Scientist: The target is a bacterial type II toxin-antitoxin system RelE/ParE family toxin: MQIKLSNNFEKNLYIIYEFISKDKLSAAQNFKKELLKTIKALSDFPLKYRKSYYFDDENIRDLIFKGYTIVYEVDFDKKEIFVFHIFNKNLPINIKKENENDSY

The starting minibinder is: SSKAAVNELISLLKKIEKRVPKKDQPQVRRGIRKLKKEGNISKHEFFVIMSLAMEEDGKGVNETHKAYKKVQQ

Modelled complex:
Amino acid sequence: MQIKLSNNFEKNLYIIYEFISKDKLSAAQNFKKELLKTIKALSDFPLKYRKSYYFDDENIRDLIFKGYTIVYEVDFDKKEIFVFHIFNKNLPINIKKENENDSY
Amino acid sequence: SSKAAVNELISLLKKIEKRVPKKDQPQVRRGIRKLKKEGNISKHEFFVIMSLAMEEDGKGVNETHKAYKKVQQ
């Protein structure tokens, strides 16, 4: 199955990466590498992770990775996995917005 | 897809537009405009809009997704 990442997912991953890298660059690099490897493995096991909390649909799944929730949709007809969101379920979304709203 | 299903999806996306920050409203409005003109939007554009709603509180995401699926039938 082909894996596609949304622009929104890529933007959010970049923000998370930059947040981690301010503490330790090697931790950010390992986080991204391991996450993308885990996402790549979805092509072999598309329904491995639990049904999404946000959708009443068996083909939308929540992958939990180091405290982050990755949300993806499996389309068996098109043989496509669409990864469209990443966020921290236990933190206010405002951490990501604070990084985008850099004040002077 | 039926005209009624498209109109239902438009109505729900207008509610999503009101819930997202002003910086994200143009993305949602573009989706609504395409839906009015063409009777559908791409799956990728639809789920990007759902991600914006989930960044807020996720309200209306499930209902809007169900309406989107009706448009695909």

Nothing here is measured in a lab: both the structures and the effects of edits are computed predictions.

The first variant combines F47N and E56D in binder helix 3. Phe47 lies against the target's Phe55, Ile60, Glu73, Phe82 and Phe84, while Glu56 grazes its Lys97. Does the pair push affinity up or down?

Colleague: Far down, by prediction. The binder shifts, and its Asn47 is left with target Phe84 and a hydrogen bond to Glu73. Losing a ring from a largely hydrophobic pocket is a plausible cause, though the two edits can't be separated.

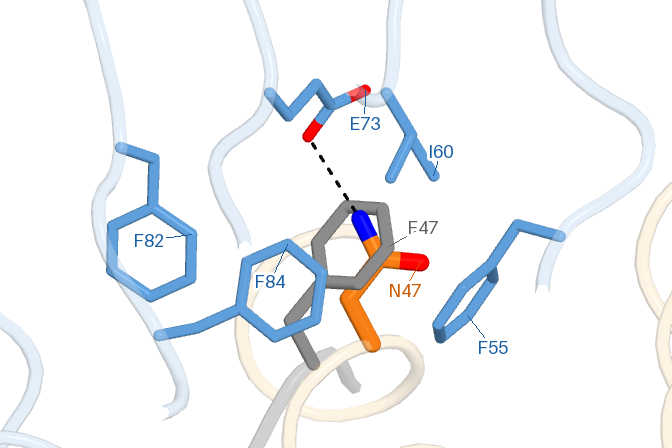
F47N, with the old side chain gray, the new one orange, and target Phe55, Ile60, Glu73, Phe82 and Phe84 blue. These views use one predicted model apiece and draw its polar contacts as dashes; the discussion ignores those that don't recur across predictions.

Scientist: Binder Met54, also in helix 3, touches the target's Tyr54, Phe55, Val71 and His85. Is binding preserved in the M54V variant?

Colleague: No, it's predicted to be reduced. Valine keeps three of those partners and trades target Val71 for Phe87. It is still hydrophobic, but probably too small to fill the space as well.

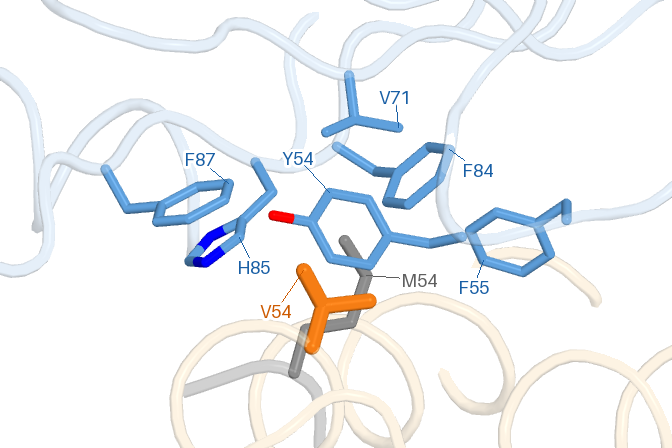
M54V among target Tyr54, Phe55, Val71, His85 and Phe87.

Scientist: In binder helix 4, Asn62 rests on target Phe55 and Asp56 and hydrogen-bonds to the latter's backbone, while Lys69 forms a salt bridge with target Asp57. Following N62G and K69H, how does the binder compare with the best design so far?

Colleague: It's expected to bind comparably, so neither edit is kept. Gly62 makes a backbone-to-backbone hydrogen bond with target Tyr54, and His69 hardly reaches target Asp57. The new bond may offset the losses, or the lost contacts may matter little.

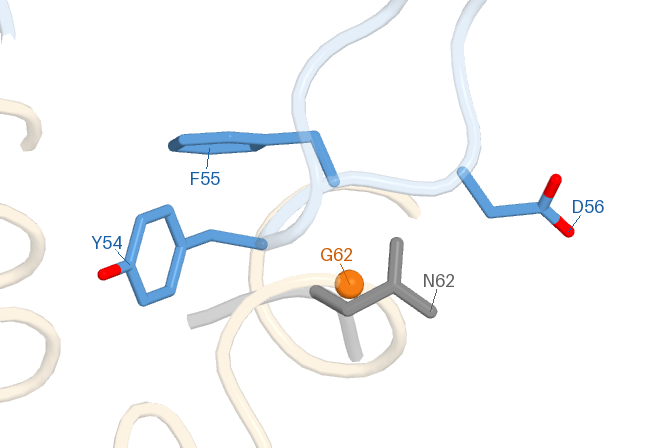
N62G beside target Tyr54, Phe55 and Asp56.

Scientist: N62H replaces that same asparagine, next to target Phe55 and Asp56. Describe how this variant binds compared with the best design so far.

Colleague: More weakly, in the prediction. His62 touches target Asp56 without the hydrogen bond, and binder Lys66 loses its salt bridge to that aspartate. Since glycine is tolerated, I suspect that the bulkier ring fits poorly here.

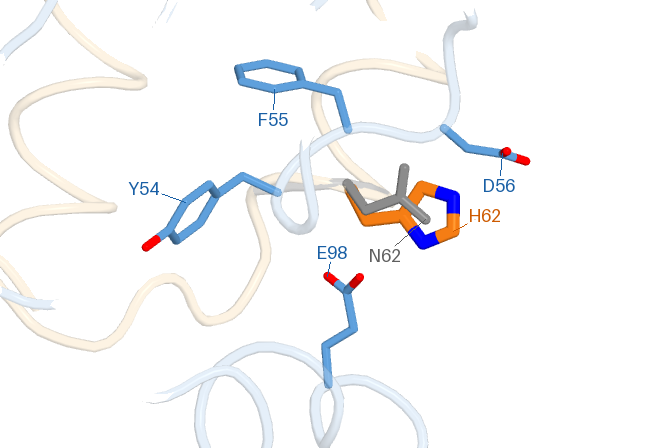
N62H near target Tyr54, Phe55, Asp56 and Glu98, with the old binder laid onto the new pose.

Scientist: F47R puts arginine where the binder's ring meets target Ile60, Glu73 and three phenylalanines. I'd welcome your opinion on whether affinity goes up or down.

Colleague: Down, as computed. Arg47 forms a salt bridge with target Glu73 and still lies against Phe82 and Phe84, but it loses Phe55 and Ile60. The charge pair apparently can't repay the loss of a broad, flat hydrophobic surface.

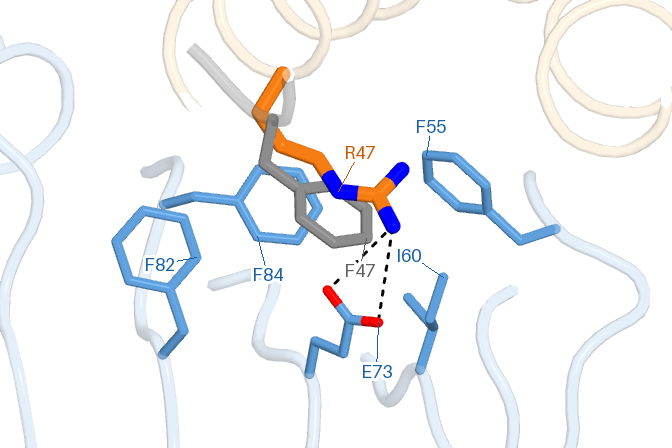
F47R among target Phe55, Ile60, Glu73, Phe82 and Phe84.

Scientist: M54S changes the binder methionine that sits against target Tyr54, Phe55, Val71 and His85. Is binding preserved?

Colleague: No, predicted binding is greatly reduced. Ser54 has no lasting contact with the target, and binder Glu55 and His65 come away from target His85 and Ile60, respectively. A small polar side chain likely leaves this aromatic patch uncovered.

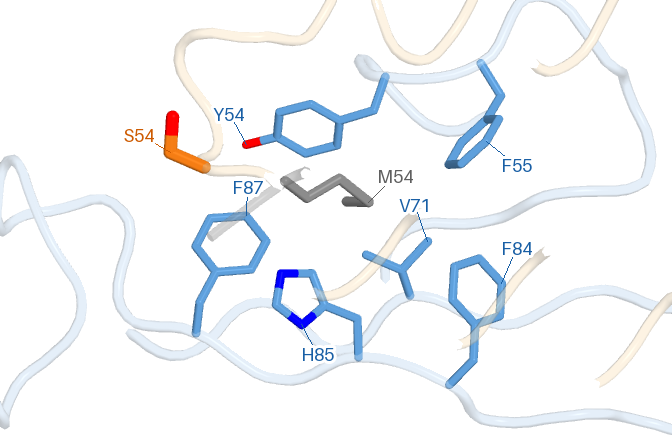
M54S with target Tyr54, Phe55, Val71, His85 and Phe87.

Scientist: Binder Phe47 shares target Phe55 and Ile60 with His65 of helix 4, which also touches target Asp57. Following F47M and H65M together, how does the binder compare?

Colleague: It's predicted to bind far worse than the best design so far. Its placement on the target is too uncertain for me to describe contacts. Two flexible chains may define the fit less well than two rings, but neither edit can be blamed alone.

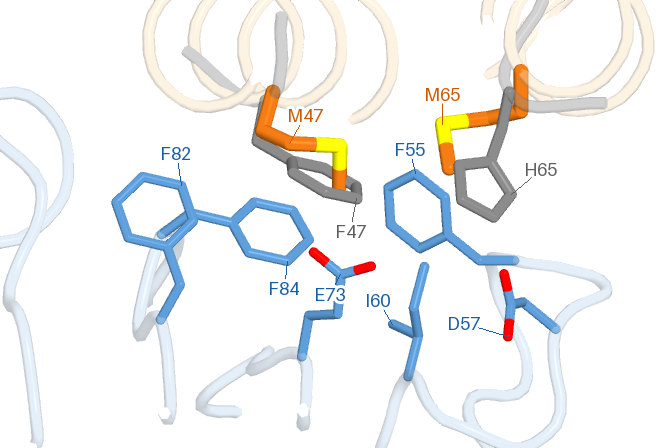
F47M and H65M with target Phe55, Asp57, Ile60, Glu73, Phe82 and Phe84.

Scientist: Binder Glu55, in helix 3, hydrogen-bonds to target Asn12 and leans on His85. Describe how the E55L variant binds.

Colleague: About as well as the best design so far, in the model. Leucine gives up the hydrogen bond but stays against target His85, which suggests that the bond to Asn12 is dispensable.

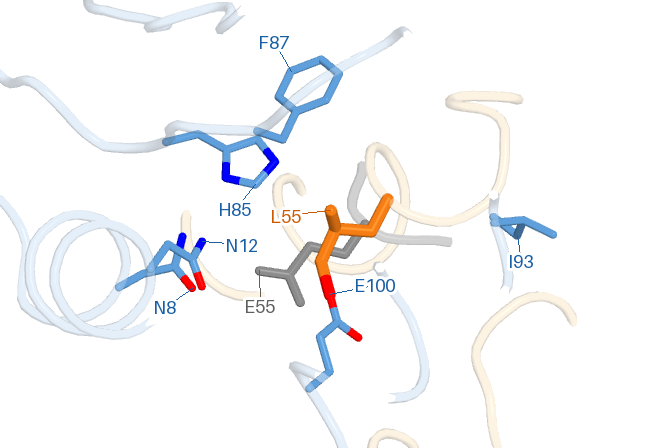
E55L near target Asn8, Asn12, His85 and Phe87.

Scientist: Binder Val48, in the same helix, rests on target Asn8. Does V48I move affinity up or down?

Colleague: Neither direction, the prediction suggests. Ile48 only brushes that asparagine, so its extra carbon seems to find nothing useful to cover.

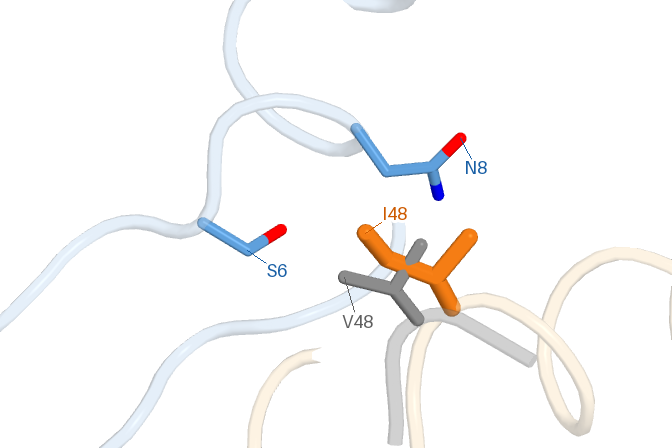
V48I beside target Ser6 and Asn8.

Scientist: Binder Lys66, in helix 4, makes a salt bridge with target Asp56. Is binding preserved with K66Y?

Colleague: Yes, essentially preserved, as modelled. Tyr66 finds no stable partner on the target. Salt bridges open to water often contribute little, and this may be one of them.

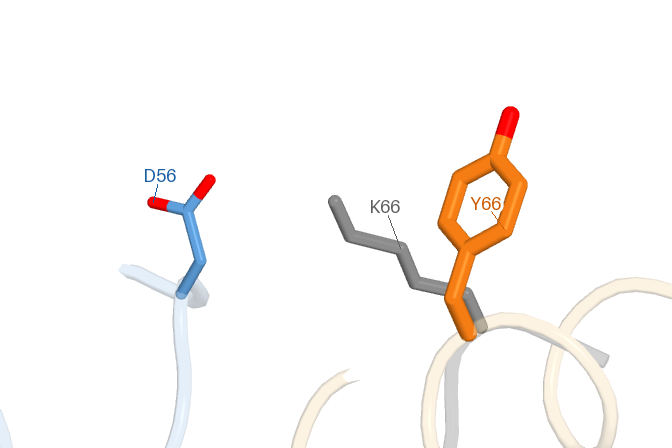
K66Y with target Asp56.

Scientist: K69H now comes alone, at the binder lysine paired with target Asp57. How does it compare with the best design so far?

Colleague: Predicted binding is comparable. His69 makes no consistent contact with the target, so this salt bridge also looks optional, in agreement with the earlier variant that included N62G.

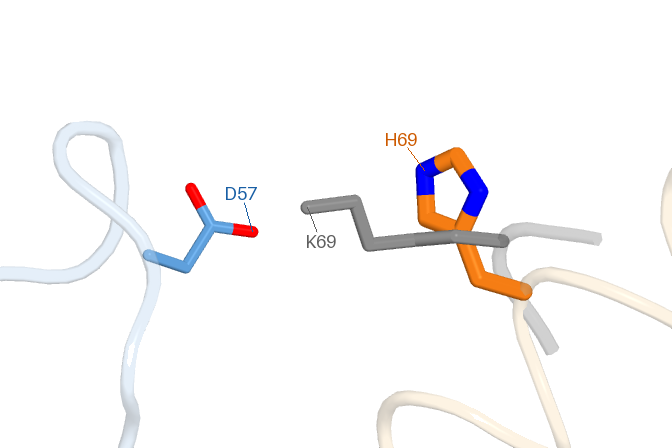
K69H with target Asp57.

Scientist: K66R puts another positive residue in place of the binder lysine that pairs with target Asp56. Describe how that variant binds.

Colleague: It's expected to bind much as the best design so far does. Despite its charge, Arg66 doesn't hold the salt bridge. As with tyrosine, the binder seems able to do without it.

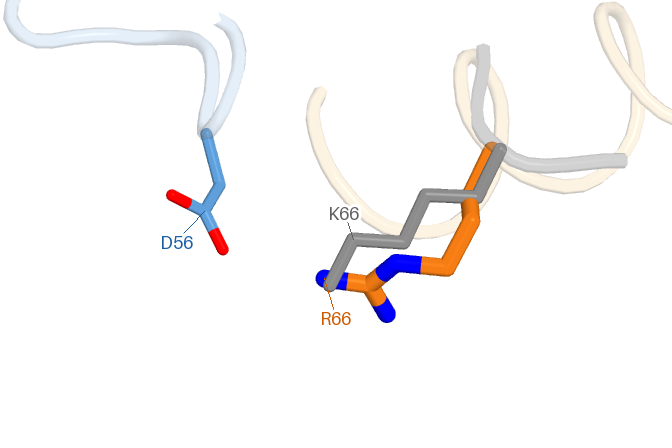
K66R with target Asp56.

Scientist: Binder Leu52, in helix 3, only skims target Asn8. Would you say L52D pushes affinity up or down?

Colleague: Neither, by prediction, so the starting sequence remains the best design so far. Asp52 doesn't settle against the target. The position probably lies far enough toward the edge to accept a charge.

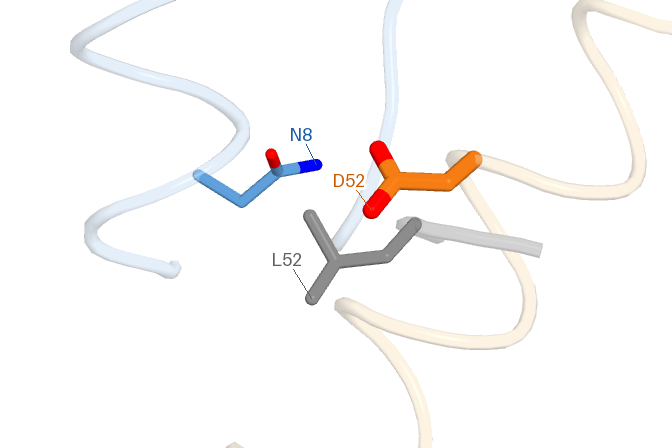
L52D near target Asn8.

Scientist: M54I returns to the binder methionine touching target Tyr54, Phe55, Val71 and His85. Is binding preserved?

Colleague: Preserved and improved, in the prediction, and this becomes the best design so far. Ile54 meets target Tyr54, Phe55, His85 and Phe87. Valine has the same partners, so their identity doesn't explain the gain. My inference is that isoleucine fills space that valine and serine leave empty, while being less flexible than methionine. Binder Ser51 also gains a hydrogen bond to target Asn8, but that appears in variants that don't improve, too.

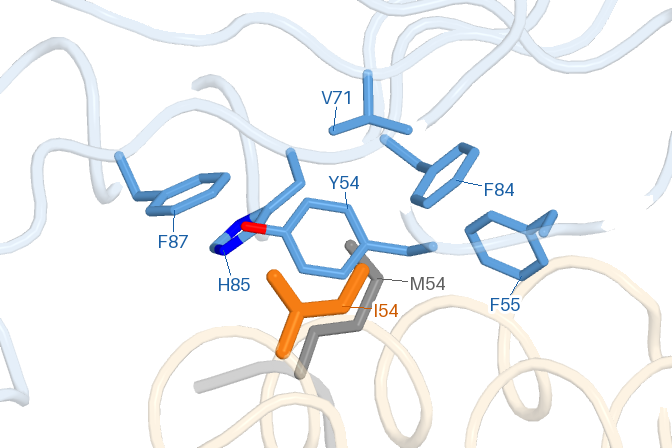
M54I among target Tyr54, Phe55, Val71, His85 and Phe87.

Scientist: With Ile54 in place, binder His44 touches target Ser6, Asn7 and Phe82, while binder Glu56 has no regular partner. Following H44E and E56Q, both in helix 3, how does the binder compare?

Colleague: It's predicted to bind better, and both edits carry forward. Glu44 leaves target Phe82, stays against Ser6 and Asn7, and adds a hydrogen bond to the Asn7 backbone. Gln56 has no regular partner either. The new bond is a plausible reason, since carboxylates are good acceptors, but no variant separates the two edits.

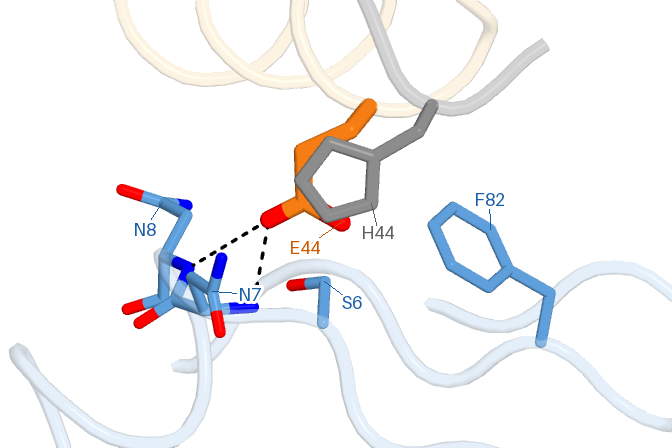
H44E beside target Ser6, Asn7, Asn8 and Phe82.

Scientist: In that design, binder Glu55 hydrogen-bonds to target His85 and lies against both His85 and Phe87. Describe how the E55D variant binds.

Colleague: More tightly, as computed, making it the best design so far. Asp55 keeps only the hydrogen bond, and binder Ile54 regains a contact with target His85 that it lost in the previous step. The shorter acid may hold the histidine while leaving room for its neighbour. Leucine makes little difference here in the starting design, so the benefit could depend on the other edits.

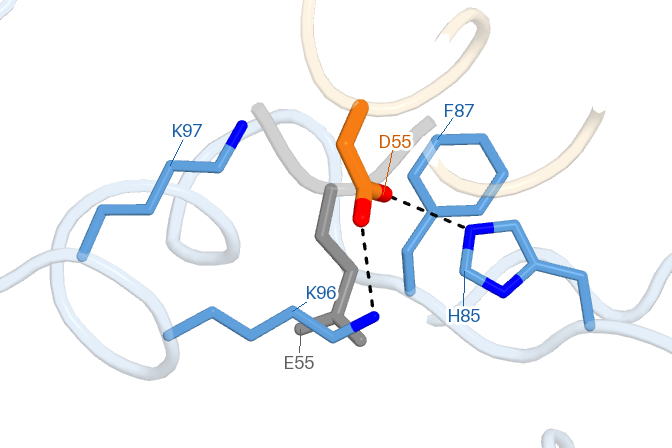
E55D near target His85, Phe87, Lys96 and Lys97.

Scientist: Binder Gly58, in the loop after helix 3, just reaches target Tyr54. Does G58I send affinity up or down?

Colleague: Neither direction, it seems from the prediction, and the edit isn't kept. Ile58 finds no firm hold on the target. Elsewhere, binder Asp57 gains a salt bridge with target Lys89 and binder Val61 loses target Tyr54, changes that may roughly cancel.

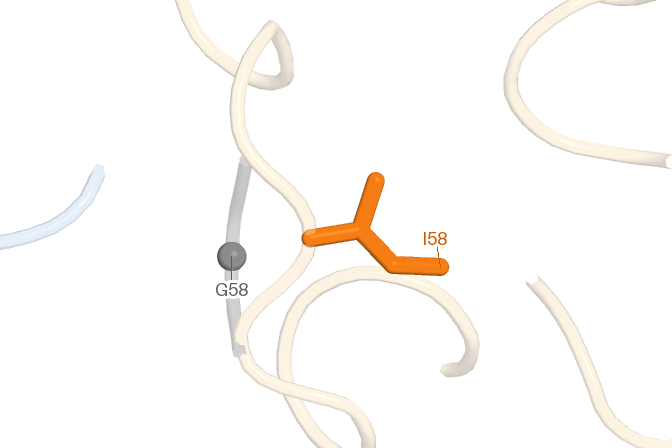
G58I, with the old binder laid onto the new pose and no target residue close enough to draw.

Scientist: Binder Ser51, in helix 3, hydrogen-bonds to target Asn8 and the backbone of Phe84, and touches His85. Is binding preserved in the S51H variant?

Colleague: No, it's predicted to fall sharply. His51 touches target Asn8 and His85 and hydrogen-bonds to His85, but both of serine's bonds are gone. Binder Glu44 also loses target Ser6, and binder Ile54 loses target His85. The ring is probably too large for a spot where the helix runs close to the target's strand.

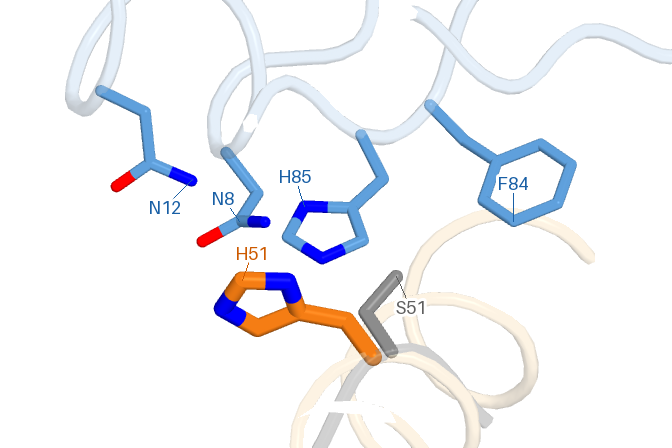
S51H among target Asn8, Asn12, Phe84 and His85.

Scientist: Binder Ile16, in helix 1, has no sustained contact with the target. Following I16L, how does the binder compare with the best design so far?

Colleague: It's modelled to bind comparably, and the edit isn't kept. Leu16 doesn't engage the target either, so this conservative swap probably leaves the binding face alone.

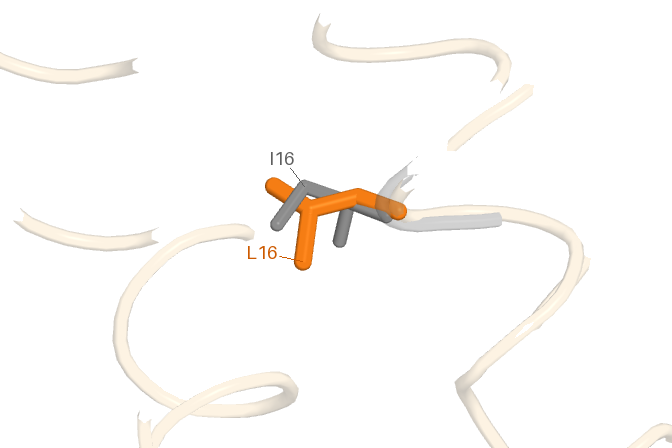
I16L, with no target residue close enough to draw.

Scientist: Which design is best overall?

Colleague: The one carrying H44E, M54I, E55D and E56Q, which has a confidently modelled interface and is predicted to bind far better than the start: SSKAAVNELISLLKKIEKRVPKKDQPQVRRGIRKLKKEGNISKEEFFVIMSLAIDQDGKGVNETHKAYKKVQQ

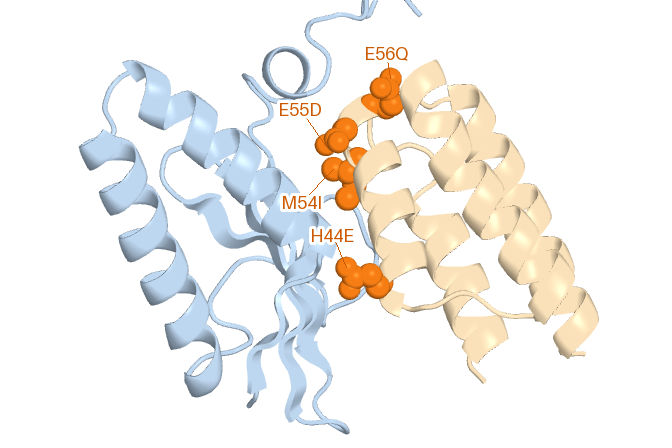
The whole final complex, with the target pale blue, the binder pale orange, and the side chains changed by H44E, M54I, E55D and E56Q as orange spheres.

Scientist: So what does this target want from a binder?

Colleague: The predictions favor an interface built on three positions of binder helix 3. At 47 they favor phenylalanine, covering target Phe55, Ile60, Phe82 and Phe84. At 51 they favor a small serine that can hydrogen-bond to the target's Phe84 backbone. At 54 they favor a hydrophobic side chain large enough to fit against target Tyr54, Phe55, His85 and Phe87, with isoleucine the best of those tried.

Around that core, they favor aspartate at binder position 55, bonded to target His85. Glutamate at 44, reaching the target's Asn7 backbone, is supported only together with glutamine at 56. Binder His65 helps cover target Phe55 and Ile60, though its own contribution is never isolated. The salt bridges from binder Lys66 and Lys69 each appear dispensable, and positions 16, 48, 52 and 58 tolerate the edits tried.

The binder edits to avoid, on these predictions, are a polar or charged replacement for the ring at 47, a small side chain at 54, and the bulk of histidine at 51 or 62.